# Editing a minibinder against a chemoreceptor zinc-binding domain-containing protein

The surface covered by this binder consisted of two helices and the loop between them, on a chemoreceptor zinc-binding domain-containing protein from Spirosomataceae. The 72-residue minibinder met this mixture of nonpolar, polar and charged side chains mainly with its own first two helices.

Target sequence: MLANLPSTDRFMLYQQEHQQWLRSLAMYTDQESYFESLLSRVCNSTADYELVNRSGSFRQWFVGLRTQMAQLSELIEAEQHATENGMPNWQRRMDIDDQHRRMRSGYQMLEQQFITVRQQFYAFITPYVH

Starting binder: SNPMIPFFFNLLNSLLKEAKDVKAEAPDMTPEELKNDRDEIRNFLAVLEKFDKKYGLGQEAKIQEIKDLLKG

All structures and binding outcomes described here were computed, not measured. Each candidate was made from the working design, the best one up to that point.

## F7I+F44W

Upon F7I+F44W, the complex was predicted to form less readily. The binder's Phe7 had rested against target Leu75 and Met103, and its Phe44 against target Ala78, Ala82 and Trp90. One ring was removed and the other enlarged. Either could have spoiled the fit, but no reliable structure emerged to distinguish them.

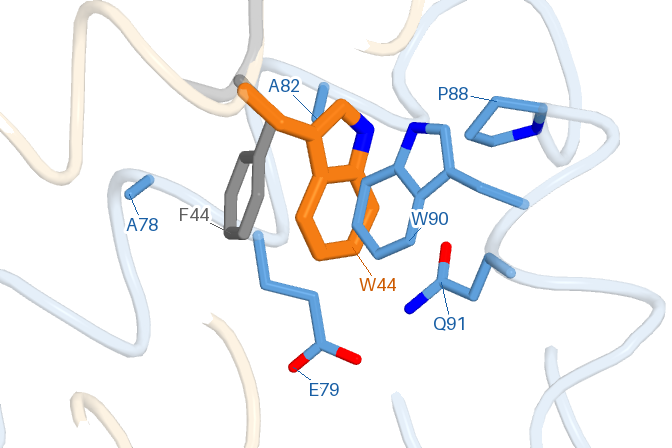
F44W overlaid on the earlier pose near target Ala78, Ala82 and Trp90, with the old side chain gray, the new orange and target residues blue. Throughout, dashed lines are the polar contacts of just the one model drawn; the discussion ignores those that don't recur across predictions.

## E40Y

After E40Y, the modelled binder held the target about as tightly as the working design did. In helix 2, Glu40 had touched target Pro88 and hydrogen-bonded to Asn89 and Trp90. Tyrosine instead lay against target Ala82, Thr83 and Met94, while helix 1 lost its packing on target Trp90. Gains and losses apparently balanced, and the edit was not kept.

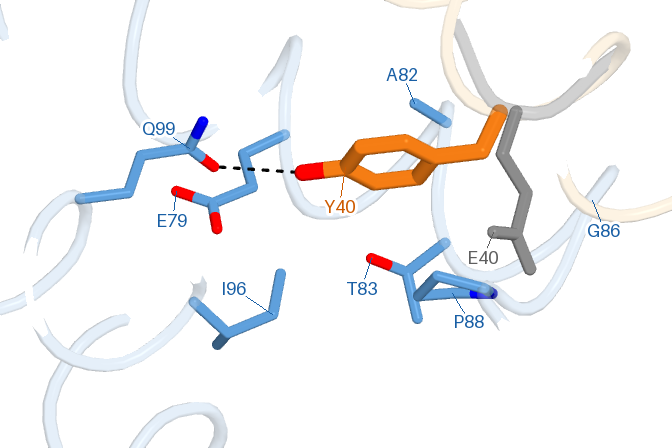
E40Y, with the old binder overlaid on the new pose, near target Ala82, Thr83 and Pro88.

## K54N

The predicted change in binding for K54N was a large decrease. Lys54, in helix 2, had formed a salt bridge with target Glu74. Asparagine is shorter and uncharged, so losing that pairing was the likely cause, although the candidate could not be placed with confidence.

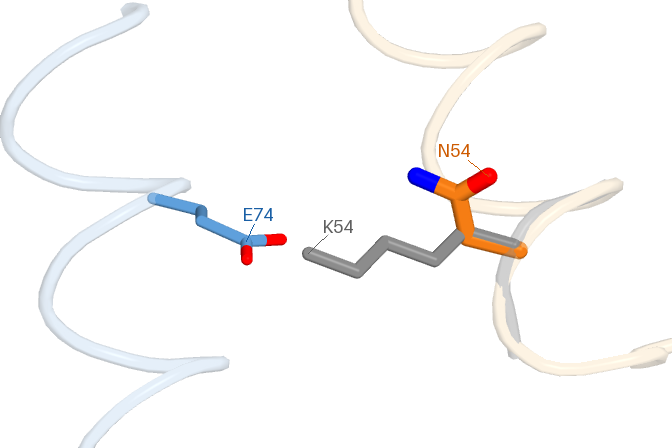
K54N overlaid on the earlier pose, opposite target Glu74.

## P3N+Y55L

With P3N+Y55L, computed binding went down sharply. The binder's Pro3 had contacted target Gly106 and Met109, while its Tyr55 had leaned on target Gln71 and hydrogen-bonded to Glu74. Leucine cannot make that bond, and asparagine is more polar than proline, but neither edit was tested alone.

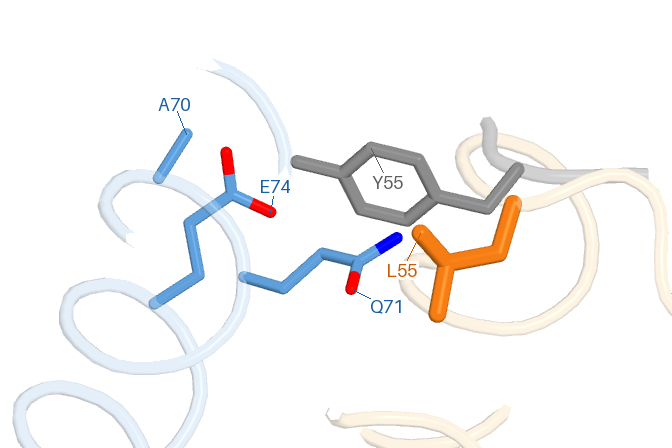
Y55L overlaid on the earlier pose, beside target Gln71 and Glu74.

## F7N

What F7N did to predicted binding was weaken it. No dependable pose resulted, but a small amide in helix 1 was presumably a poor replacement for the ring covering the target's nonpolar Leu75 and Met103.

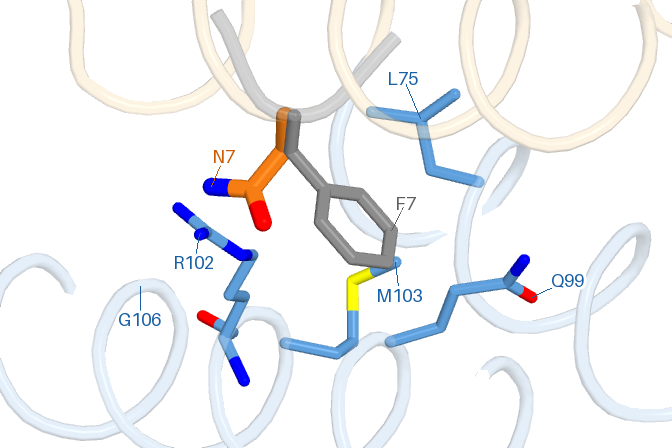
F7N near target Leu75, Arg102 and Met103.

## F44M

Carrying F44M, the modelled complex appeared far less stable than that of the working design, and its geometry was uncertain. Methionine is hydrophobic but flexible. In this background, it may have lacked the flat face that the binder's Phe44 offered to target Ala78, Ala82 and Trp90.

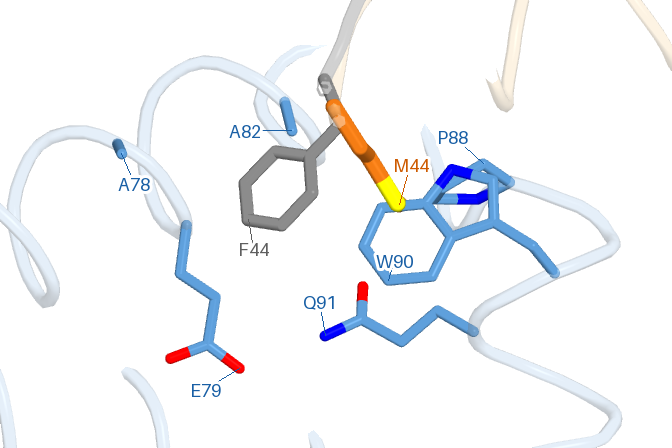
F44M overlaid on the earlier pose, among target Ala78, Ala82 and Trp90.

## N2D+F44M

Upon N2D+F44M, the complex was expected to form much less readily. Asn2, in the binder's opening loop, had touched target Gln68 and hydrogen-bonded to Gln71. A negative charge there did not rescue F44M, and its own effect remained unknown.

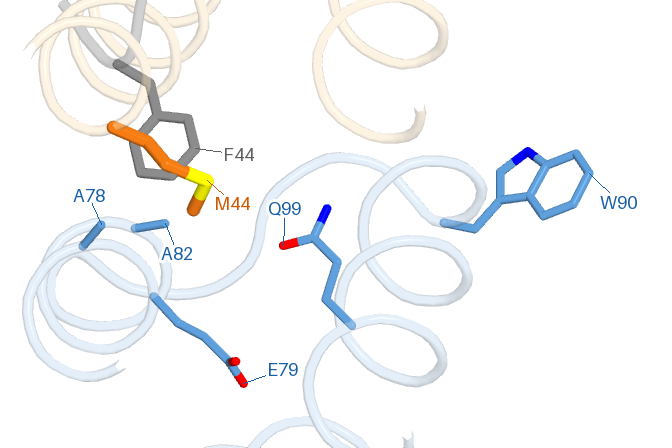
F44M near target Ala78, Glu79, Ala82 and Trp90.

## I5Y+F7N

After I5Y+F7N, the binder was predicted to hold on far more loosely. Its Ile5 had only grazed target Gln71, and a ring at this peripheral position evidently did not compensate for the one removed at position 7. The starting sequence remained the working design.

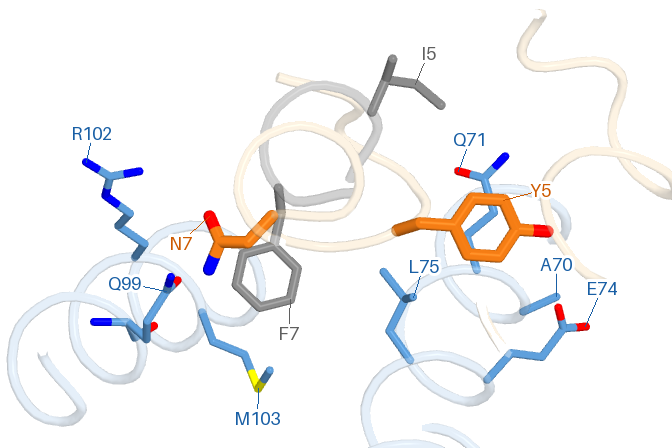
I5Y+F7N overlaid on the earlier pose, near target Gln71, Leu75 and Met103.

## N10A+E40Y

For N10A+E40Y, the computed change in binding was a large increase. The binder's Asn10 had hydrogen-bonded to target Gln99, whereas alanine merely brushed target Arg102. The pose shifted: Tyr40 settled against target Ala82, Thr83, Pro88 and Met94, and binder Leu11 reached target Leu75.

Because E40Y alone had been neutral, N10A made the difference, at least alongside tyrosine. The smaller side chain may have let helix 1 reseat. Both edits were carried forward.

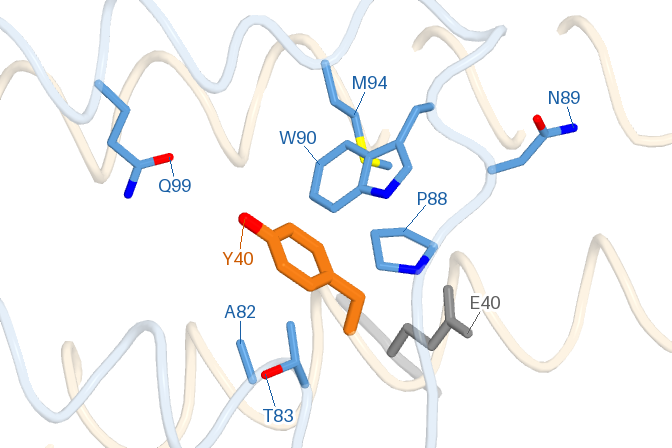
E40Y among target Ala82, Thr83, Pro88 and Met94.

## N2T+E25Q

Making N2T+E25Q lowered predicted binding. Threonine lost the binder's Asn2 contact with target Gln68 and its hydrogen bond to Gln71. In helix 1, Gln25 made a hydrogen bond to target Arg92 where glutamate had made a salt bridge. Either loss could have contributed.

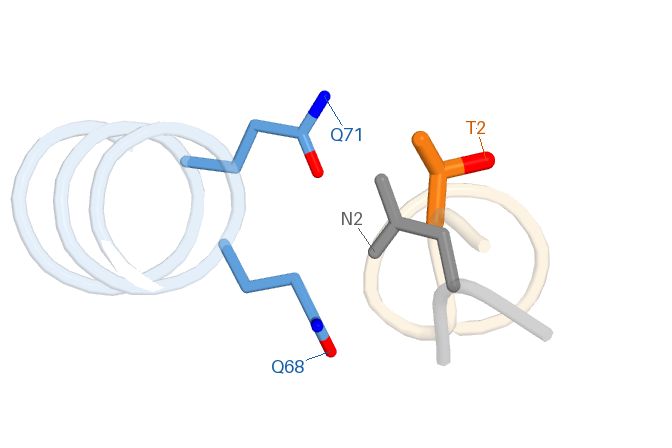
N2T beside target Gln68 and Gln71.

## E25W+N43Y

The modelled effect of E25W+N43Y was to weaken binding greatly. Tryptophan removed the charge facing target Arg92, and tyrosine added bulk where the binder's Asn43 had met target His81 and Ala82. Lost attraction and crowding were both plausible, but no trustworthy pose confirmed either.

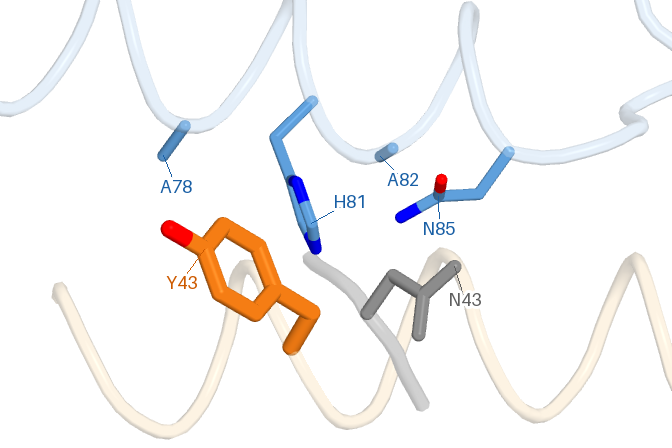
N43Y near target His81 and Ala82.

## V47S

Carrying V47S, the complex appeared more stable in the prediction. Val47, in helix 2, had touched target Ala78 and His81; serine retained only Ala78. Elsewhere, binder Phe8 reached target Leu75, and binder Glu25 gained a salt bridge to target Arg93. The benefit may therefore have been indirect, with a smaller residue letting the helices adjust. V47S joined the working design.

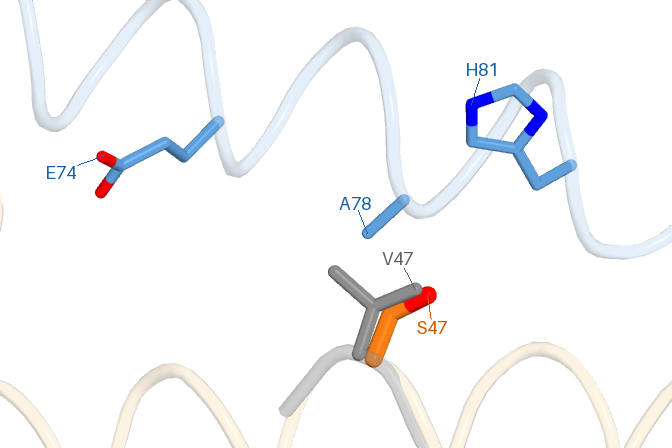
V47S near target Glu74, Ala78 and His81.

## F44N+S47F

Upon F44N+S47F, the complex was predicted to form far less readily, with no well-defined arrangement. The binder's Phe44 had covered target Ala78, Glu79 and Ala82, and its Ser47 had also met Ala78. Moving the ring along helix 2 probably removed useful packing, crowded a tight spot, or both.

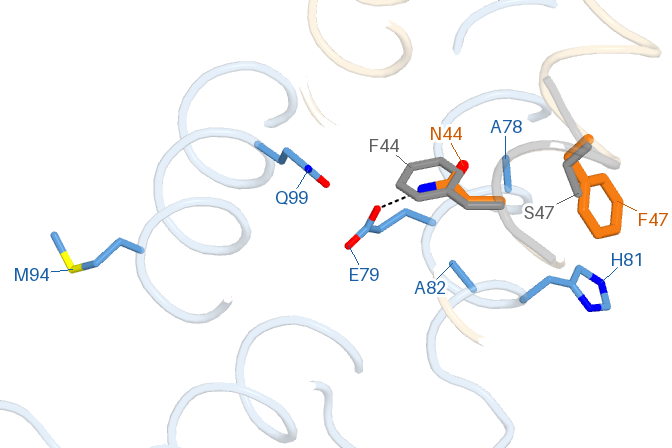
F44N+S47F opposite target Ala78, Glu79, His81 and Ala82.

## E18Q+F44M

After E18Q+F44M, the binder's computed hold was about as tight as before, and neither edit was kept. Gln18, in helix 1, still touched target Arg93 but lost glutamate's salt bridge to it. Met44 preserved the contacts with target Ala78, Glu79 and Ala82.

F44M had been costly when the binder's Phe44 also touched target Trp90. The shifted pose may have made the ring less necessary, although compensation by E18Q could not be excluded.

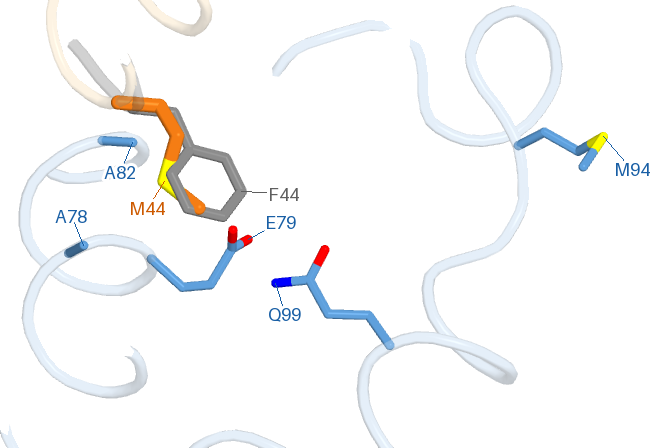
F44M against target Ala78, Glu79 and Ala82.

## I5S+D37F

For I5S+D37F, the prediction was a large decrease in binding. Asp37, in helix 2, had formed a salt bridge with target Arg93 and a hydrogen bond to the Asn89 backbone. Phenylalanine lay along that loop but could make neither bond, while binder Ser5 had no consistent contact. The lost polar pairing was a plausible cause, though the edits were not separated.

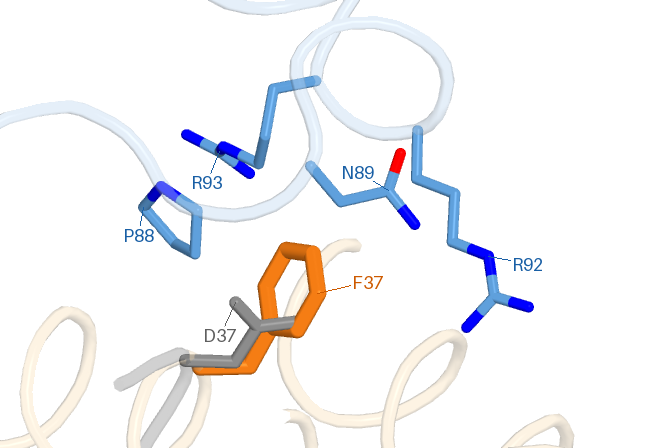
D37F beside target Pro88, Asn89, Arg92 and Arg93.

## F7L+E18M

With F7L+E18M, predicted binding went up. The binder's Leu7 kept target Leu75 and Arg102 but released Met103, which binder Leu11 took up. Met18 exchanged glutamate's polar bonds for packing against target Arg93, Asp95 and Ile96, and binder Ser14 gained a hydrogen bond to target Gln99. Together, the two nonpolar side chains may have seated helix 1 better. Both were kept.

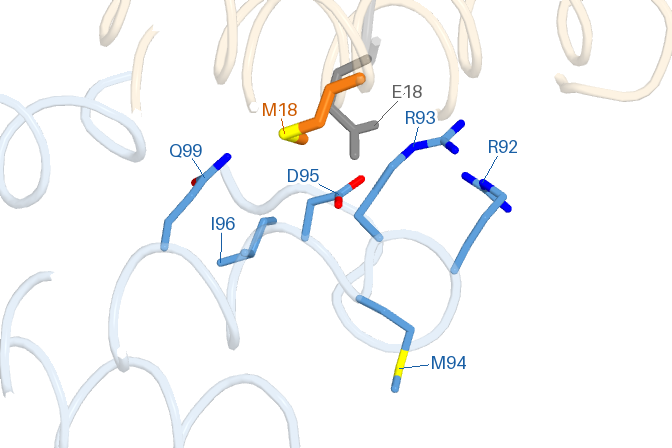
E18M near target Arg93, Asp95 and Ile96.

## The design carrying F7L+N10A+E18M+E40Y+V47S

This last working design was the best overall, and was predicted to bind far better than the start.

Final binder: SNPMIPLFFALLNSLLKMAKDVKAEAPDMTPEELKNDRDYIRNFLASLEKFDKKYGLGQEAKIQEIKDLLKG

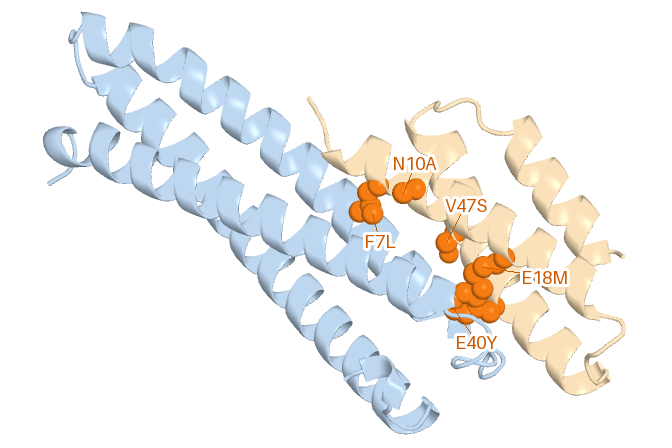
The whole final complex, with the target pale blue, the binder pale orange and side chains differing from the start as orange spheres.

## What this target wanted from a binder

The predictions favored nonpolar cover for target Leu75, supplied by binder Leu7, Phe8, Leu11 and Phe51. Around target Ala78 and Ala82, they favored a large hydrophobic residue at binder position 44, most dependably phenylalanine, beside a small serine at 47. Binder Ala10 was favored together with Tyr40, and Met18 together with Leu7.

Charged and polar partners flanked this core: binder Lys54 and Tyr55 for target Glu74, and binder Glu25 and Asp37 for target Arg92 and Arg93. The predictions argued most directly against asparagine at binder positions 7 and 54, and against methionine at 44 in the starting pose. Aromatic residues at 25, 37, 43 and 47 also fared poorly, although each was tested only alongside another edit.